Scientist: The target is a DUF6898 domain-containing protein from Rhodospirillales.

Target sequence: MAGDIDVGEVLFEFIRVGNAVKVTAFHVPTLTEISIVGARGASEAHLKLLGLKRLEYVLAKQRGEG

Starting antibody Fv, numbered sequentially along each chain: VH: QVQLQESGPGLVKPSQTLSLTCTVSGYSITGIGWWNWIRQHPGKGLEWIGYIDEDGDTYYNPSLKSRVTISRDTSKNQFSLKLSSVTAADTAVYYCAREGDDSSYWGQGTLVTVSS VL: DVVMTQSPLSLPVTLGQPASISCRSSQSLVGSLGTNYLEWFQQRPGQSPRLLIYGASFRASGVPDRFSGSGSGTDFTLKISRVEAEDVGVYYCYQTLHPTRTFGQGTKLEIK

Folding the sequences together gives this model.
């Protein structure tokens, strides 16, 4: 179930671990990577939302916009 | 399951500091999330006060910023609100809440009355 | 500050009929990575608020599918396909794009 999904400058990986999905989002320009946990039954759109929101927060803190 | 519980005095005199504590169980306050204080005046809508995040960084409502401090005690898994120089206008139900990316958990709320 | 404006502020609805609540933000709620930072909360009488919708259109865990959210940018809608008695309460939109969060004024849903 793992796969790279290019949303512009962001790459995704989804790995099923039991009843959860590890969502990894990687921001290519900054080489920033985050991982979060989503529910196994969640849609791909839901999982991408979680990854994108978390990545955006981390990127904002890197820029000092916190 | 994540549970939040507000505690603190229900009656505060004008000009004093309102001090509330949120005790969190079932999840660490250093875990991912935004740890919020929100209040609601009787019969009115919700007003966001501020948050402290998993790294200890704080943000406050600009209209309250000069009087608000939010802090945490990671050893007790608690985060706290101090609101200085209170007036009757600060009478409200105060909530603590965890904001996640796809979830939100609220305490039951505690009424704080500011009166002589 | 991002100003969140709801319409209507009072919404009487007949049981079993649909309801629709609008929320408009003074600034776009689309983040730099393309997601919408708009949530809907329900507050039943005497209760704490409960998250219904996040990301403009995703239902939170345990929320009945009669609730749906739509919209993007500055204009958002919460819909209830068939209003039930338990849906009485006040509904708030809430933005999380900017660190200084803001709520809409609330829409009071009543059974007429």
């Amino acid at each position: 179930m793992a796969g790279d999904i290019d949303v512009g400058e962001v790459l995704f990986e989804f790995i099923r671990v039991g009843n959860a999905v590890k969502v990894t989002a990687f921001h290519v320009p900054t080489l920033t990577e985050i991982s979060i946990v989503g529910a196994r039954g969640a849609s791909e759109a839901h999982l991408k939302l979680l990854g994108l929101k978390r990545l955006e927060y981390v990127l904002a803190k890197q820029r000092g916009e916190g | 399951q994540v549970q939040l519980q507000e505690s603190g005095p229900g009656l505060v005199k004008p000009s004093q500091t309102l001090s509330l504590t949120c005790t969190v169980s079932g999840y660490s306050i250093t875990g991912i999330g935004w740890w919020n204080w929100i209040r609601q005046h009787p019969g009115k809508g919700l007003e966001w006060i501020g948050y402290i995040d998993e790294d200890g960084d704080t943000y406050y409502n600009p209209s309250l910023k000069s009087r608000v401090t939010i802090s945490r005690d990671t050893s007790k898994n608690q985060f706290s609100l101090k609101l200085s120089s209170v007036t009757a206008a600060d009478t409200a139900v105060y909530y603590c809440a965890r904001e996640g990316d796809d979830s939100s958990y609220w305490g039951q709320g505690t009424l704080v009355t500011v009166s002589s | 500050d991002v100003v969140m404006t709801q319409s209507p502020l009072s919404l009487p609805v007949t049981l079993g009929q649909p309801a629709s609540i609008s929320c408009r933000s003074s600034q776009s709620l689309v983040g730099s990575l393309g997601t919408n930072y708009l949530e809907w909360f329900q507050q039943r009488p005497g209760q704490s608020p409960r998250l219904l919708i996040y990301g403009a259109s995703f239902r939170a865990s345990g929320v009945p599918d009669r609730f749906s959210g739509s919209g993007s940018g500055t204009d958002f809608t919460l819909k209830i396909s068939r209003v039930e008695a338990e849906d009485v309460g006040v509904y708030y939109c809430y933005q999380t794009l900017h660190p200084t969060r803001t709520f809409g004024q609330g829409t009071k849903l009543e059974i007429k």

Colleague: All structures and binding changes here are computed predictions, not measurements.

Scientist: The first trial pairs heavy-chain D to S at position 55 with light-chain G to P at position 31. What happens?

Colleague: The aspartate forms a salt bridge with target K61, and the glycine grazes target E56. The mutant is predicted to bind more weakly, so the starting design remains the incumbent, the best so far. Serine gives up the bridge, and although proline rests against E56, light-chain S32 loses its backbone hydrogen bond there. Either loss could matter.

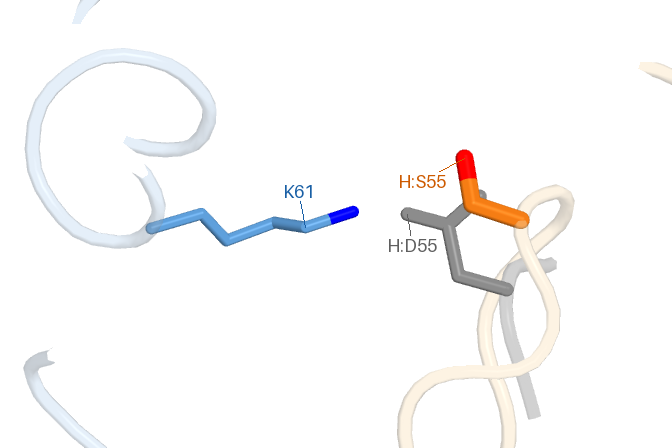
Heavy-chain D to S at position 55 beside target K61, with the old side chain gray, the new one orange and the target blue. Throughout, dashed lines are the polar contacts of just the one model drawn; the discussion ignores those that don't recur across predictions.

Scientist: What about light-chain S to H at position 32, L to I at position 33 and Y to R at position 37?

Colleague: The serine and tyrosine hydrogen-bond to target E56, the tyrosine also touches target K53, and the leucine lies against target L52, L55 and E56. These mutations are expected to reduce affinity. No reliable bound structure emerges, so contacts cannot explain why.

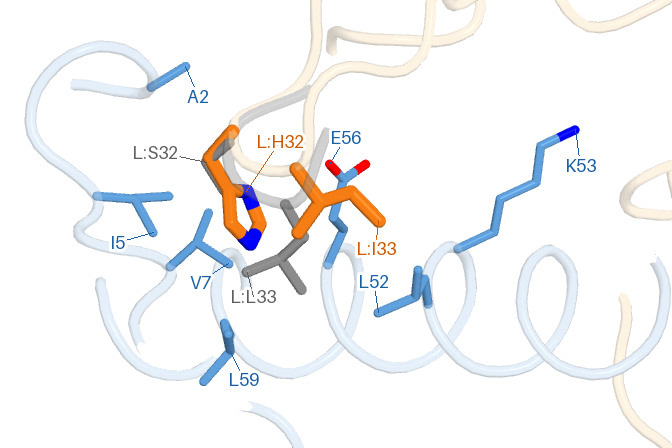
Light-chain S to H at position 32 and L to I at position 33, near target I5, L52 and E56.

Scientist: And heavy-chain D to Y at position 53, alone?

Colleague: That aspartate hydrogen-bonds to target Y57 and pairs with target K61. Predicted binding is weaker. Tyrosine leans on Y57 but keeps neither polar interaction, and contacts around target K53 and Y57 rearrange. The ring probably cannot make up for the lost charge pairing.

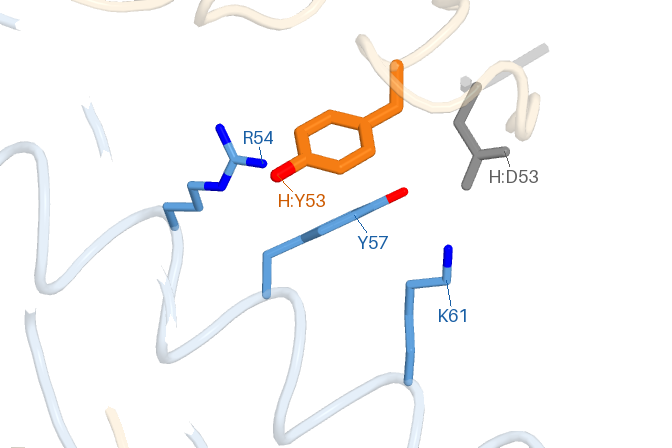
Heavy-chain D to Y at position 53, with target R54, Y57 and K61.

Scientist: How does heavy-chain I to Q at position 32 fare with light-chain S to K at position 32?

Colleague: The isoleucine contacts target I36 and R54, while the serine bonds to target E56 through backbone and side chain. Expected affinity is about the same. Glutamine keeps only R54. Lysine reaches target G3 and I5 and bridges to target D4, but sits near the positive target R63. With polar contacts also lost elsewhere, gains and losses may cancel.

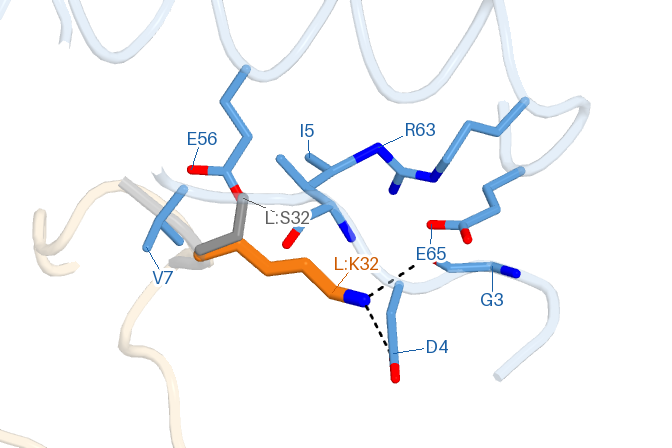
Light-chain S to K at position 32, with target G3, D4, I5, E56 and R63.

Scientist: Suppose the only mutation is light-chain S to R at position 32?

Colleague: Replacing that serine, with its bonds to target E56, leaves predicted binding essentially unchanged. Arginine keeps the backbone bond and touches target R63, where like charges may offset the added contact. Serine's hydroxyl seems dispensable.

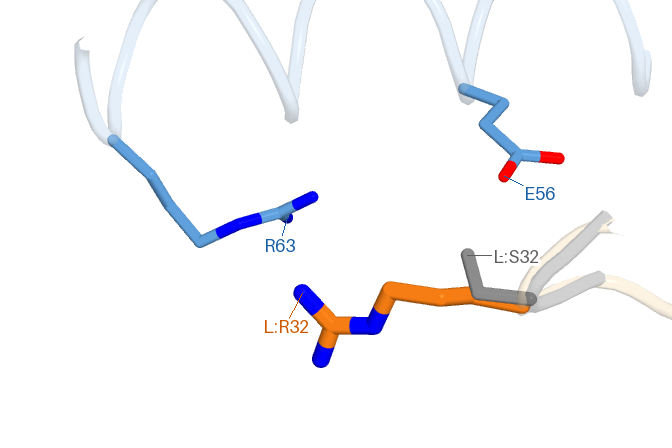
Light-chain S to R at position 32, with target E56 and R63.

Scientist: What of heavy-chain D to W at position 101 plus light-chain L to V at position 33?

Colleague: The aspartate lies against target K53 and bonds to it through the backbone; the leucine touches target L52, L55 and E56. This pair is predicted to bind more weakly. Its placement on the target is too uncertain to suggest a cause.

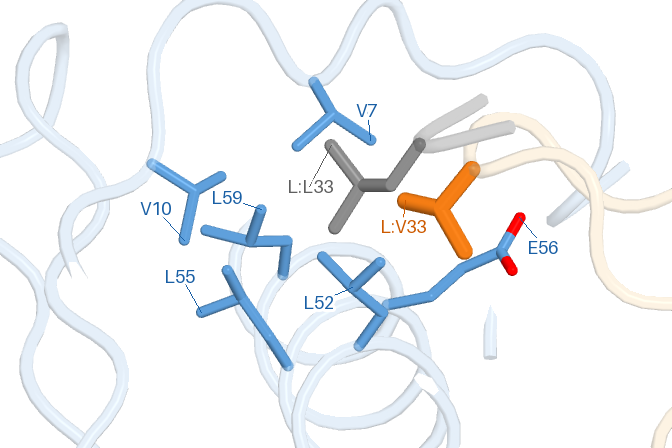
Light-chain L to V at position 33, with target V10, L52, L55 and L59.

Scientist: And light-chain S to R at position 32 with L to M at position 33?

Colleague: Both original residues meet target E56, and the leucine also meets target L52 and L55. No real change in affinity is expected. Methionine covers the same residues as leucine, which may explain the tie. Arginine touches target I5 but remains near target R63.

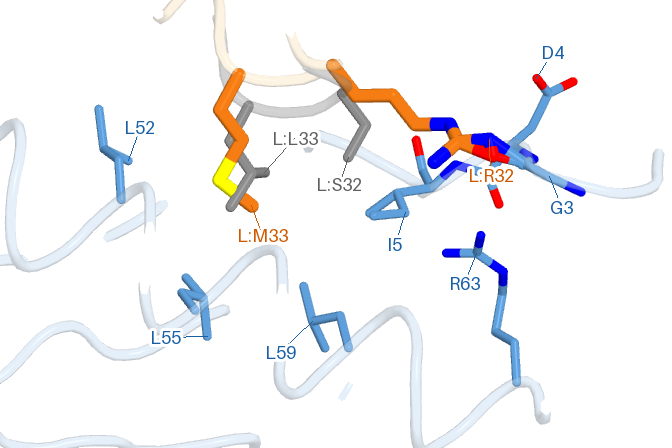
Light-chain S to R at position 32 and L to M at position 33, with target I5, L52, L55 and R63.

Scientist: What does light-chain L to F at position 33 do?

Colleague: Again the leucine starts against target L52, L55 and E56. The mutant is predicted to bind more tightly and becomes the incumbent. Phenylalanine keeps those contacts and adds target V10, H27 and L59. Its broad ring probably fills this largely hydrophobic patch better, outweighing a lost salt bridge between light-chain E39 and target K53.

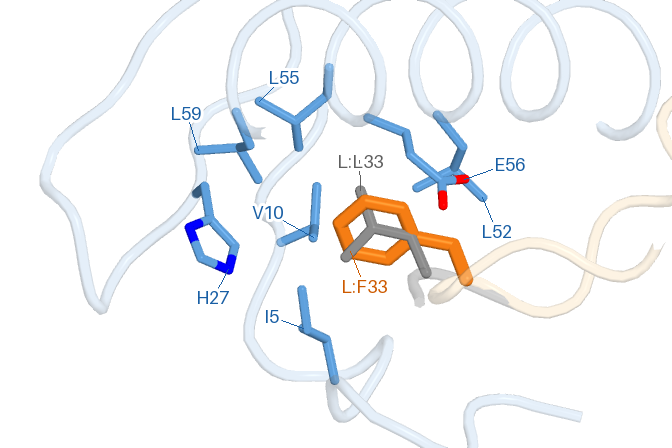
Light-chain L to F at position 33, with target V10, H27, L52, L55 and L59.

Scientist: From there, what about heavy-chain I to G at position 32, with light-chain Y to N at position 37 and F to Y at position 58?

Colleague: On the target, the isoleucine touches I36 and R54, the tyrosine K53 and E56, and the phenylalanine A45, H46 and L49. The combination is expected to reduce affinity. Glycine makes no lasting contact, asparagine only brushes K53, and the new tyrosine misses A45. Lost packing is a plausible cause, though no single mutation can be blamed.

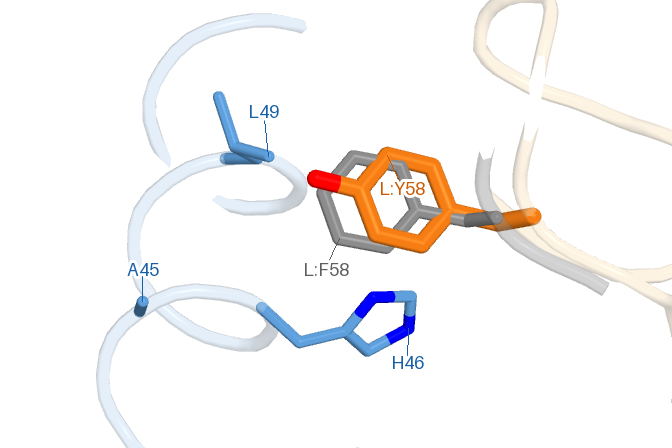
Light-chain F to Y at position 58, with target A45, H46 and L49.

Scientist: Next is light-chain F to L at position 33 with E to W at position 39. How does it compare?

Colleague: The phenylalanine occupies the hydrophobic patch, while the glutamate now hardly reaches target K53. Binding is predicted to be much weaker. Leucine surrenders target V10, H27 and L59, which likely explains part of the drop. Tryptophan scarcely meets K53, and the contacts leave its share unclear.

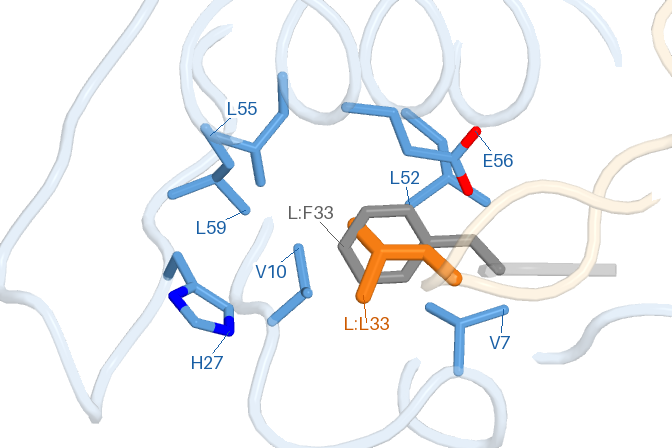
Light-chain F to L at position 33, with target V10, H27, L52, L55 and L59.

Scientist: And light-chain Y to N at position 37 by itself?

Colleague: The tyrosine sits against target K53 and E56, hydrogen-bonding to the latter. Its replacement is expected to reduce affinity. Asparagine loses E56 and only skims K53, so in these surroundings it seems too short to do the same job.

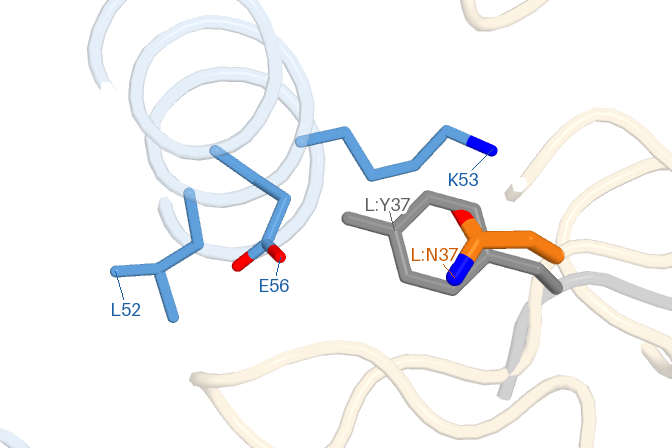
Light-chain Y to N at position 37, with target L52, K53 and E56.

Scientist: What about heavy-chain W to F at position 34 and D to Y at position 101, with light-chain Y to N at position 37?

Colleague: The tryptophan touches and hydrogen-bonds to target Y57, the aspartate's backbone bonds to target K53, and the light-chain tyrosine contacts target K53 and E56. This design is predicted to bind more tightly, and all three mutations join the incumbent.

Phenylalanine still rests on Y57, without the bond. Heavy-chain Y101 spreads across target I36, K53 and R54, while light-chain N37 and T96 now hydrogen-bond to K53. Since the asparagine alone is unfavorable, the heavy-chain mutations probably compensate for it or give it a better setting, but their contributions cannot be separated.

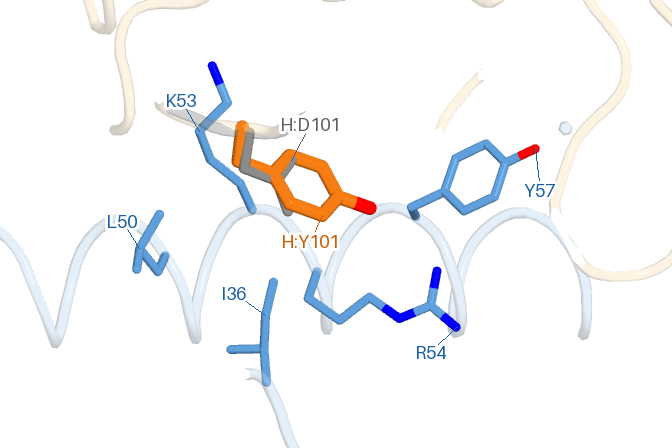
Heavy-chain D to Y at position 101, with target I36, K53 and R54.

Scientist: Then heavy-chain Y to E at position 101 with light-chain G to L at position 31?

Colleague: The tyrosine covers target I36, K53 and R54, and the glycine is just within reach of target E56. These mutations are expected to reduce affinity sharply. Glutamate loses R54 despite its complementary charge. Leucine presses on E56, and the backbone bond from light-chain S32 disappears, as in the proline trial. Losing the ring and disturbing the loop may both contribute.

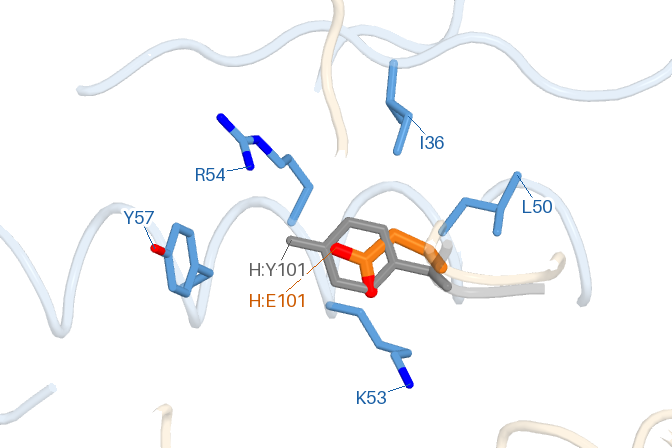
Heavy-chain Y to E at position 101, with target I36, K53 and R54.

Scientist: How about light-chain S to I at position 32 and T to D at position 96?

Colleague: The serine now holds target E56 only through its backbone, and the threonine hydrogen-bonds to target K53. The pair is expected to enhance affinity and is carried forward. Isoleucine preserves the backbone bond while nestling against target I5 and E56, and aspartate forms a salt bridge with K53. The gain could come from nonpolar contact, charge pairing or both.

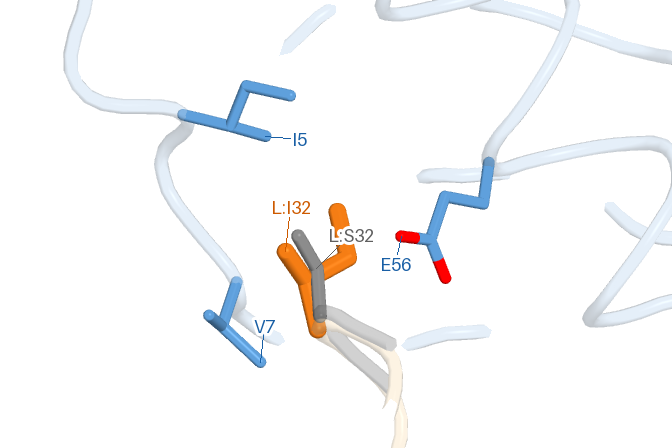
Light-chain S to I at position 32, with target I5, V7 and E56.

Scientist: What follows from heavy-chain Y to F at position 51?

Colleague: In the incumbent, this tyrosine hydrogen-bonds to target Y57. Predicted affinity hardly moves, so tyrosine stays. Phenylalanine lacks the hydroxyl and only grazes Y57, suggesting that the bond is worth little.

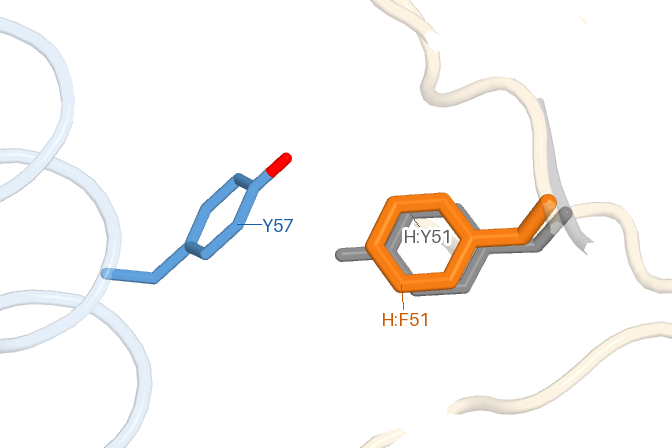
Heavy-chain Y to F at position 51, with target Y57.

Scientist: And heavy-chain D to P at position 53 with light-chain G to D at position 31?

Colleague: The original aspartate engages target Y57 and K61, and the glycine lightly touches target E56. The mutant is predicted to bind more weakly. Proline forfeits the hydrogen bond and salt bridge, the new aspartate puts negative charge beside E56, and light-chain I32 loses its backbone bond. New contacts elsewhere apparently fail to compensate.

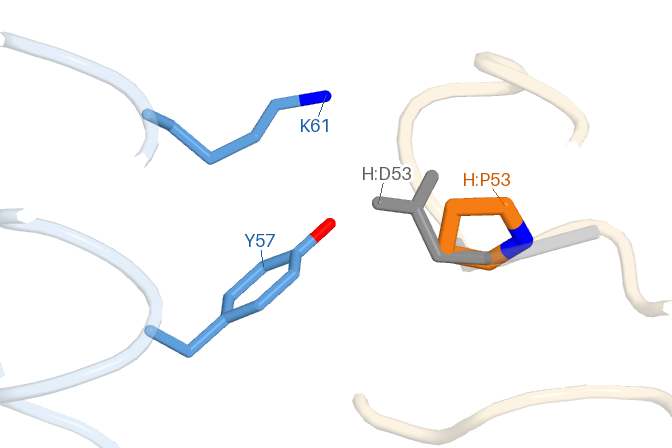
Heavy-chain D to P at position 53, with target Y57 and K61.

Scientist: What about heavy-chain Y to F at position 59?

Colleague: The tyrosine rests against target G66. Affinity is expected to stay about level, and the incumbent stands. Phenylalanine makes the same contact, so the hydroxyl appears unnecessary.

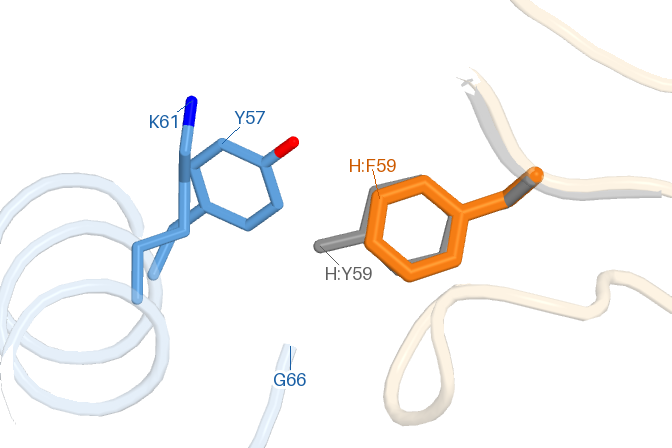
Heavy-chain Y to F at position 59, with target Y57, K61 and G66.

Scientist: Which design is best overall?

Colleague: The one carrying heavy-chain F34 and Y101 with light-chain I32, F33, N37 and D96. It is predicted to bind far more tightly than the start, and its interface is modelled with confidence.

Final sequence: VH: QVQLQESGPGLVKPSQTLSLTCTVSGYSITGIGFWNWIRQHPGKGLEWIGYIDEDGDTYYNPSLKSRVTISRDTSKNQFSLKLSSVTAADTAVYYCAREGYDSSYWGQGTLVTVSS VL: DVVMTQSPLSLPVTLGQPASISCRSSQSLVGIFGTNNLEWFQQRPGQSPRLLIYGASFRASGVPDRFSGSGSGTDFTLKISRVEAEDVGVYYCYQDLHPTRTFGQGTKLEIK

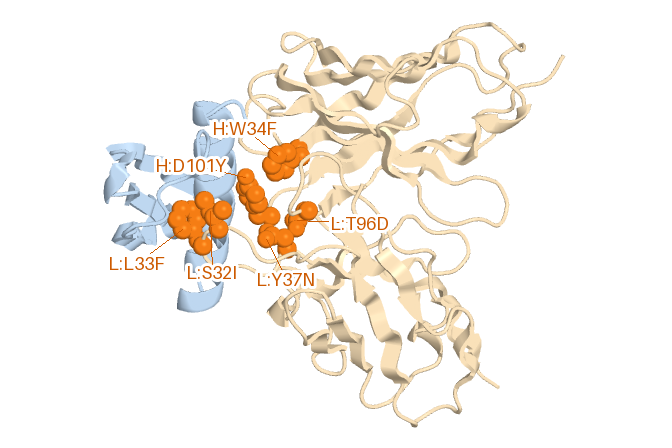
The final complex, with the target pale blue, the binder pale orange and side chains that differ from the start as orange spheres.

Scientist: So what does this target want from a binder?

Colleague: Most clearly, the predictions favor phenylalanine at light-chain position 33, against target V10, H27, L52, L55 and L59. Combined mutations also support tyrosine at heavy-chain position 101 across target I36, K53 and R54, a hydrophobic side chain at light-chain position 32 near target I5, and an acid at light-chain position 96 for target K53. Light-chain N37 also bonds to that lysine, but is favored only alongside heavy-chain F34 and Y101.

The favored design keeps heavy-chain D53, D55 and D57 facing target K61, and heavy-chain E54 facing target R54. The hydroxyls of heavy-chain Y51 and Y59 seem optional.

The predictions argue against removing the acid at heavy-chain position 53 or shrinking light-chain F33. Light-chain G31 also looks best left alone: every trial replacing it loses the neighboring backbone bond to target E56 and lowers predicted affinity, although none changes it in isolation.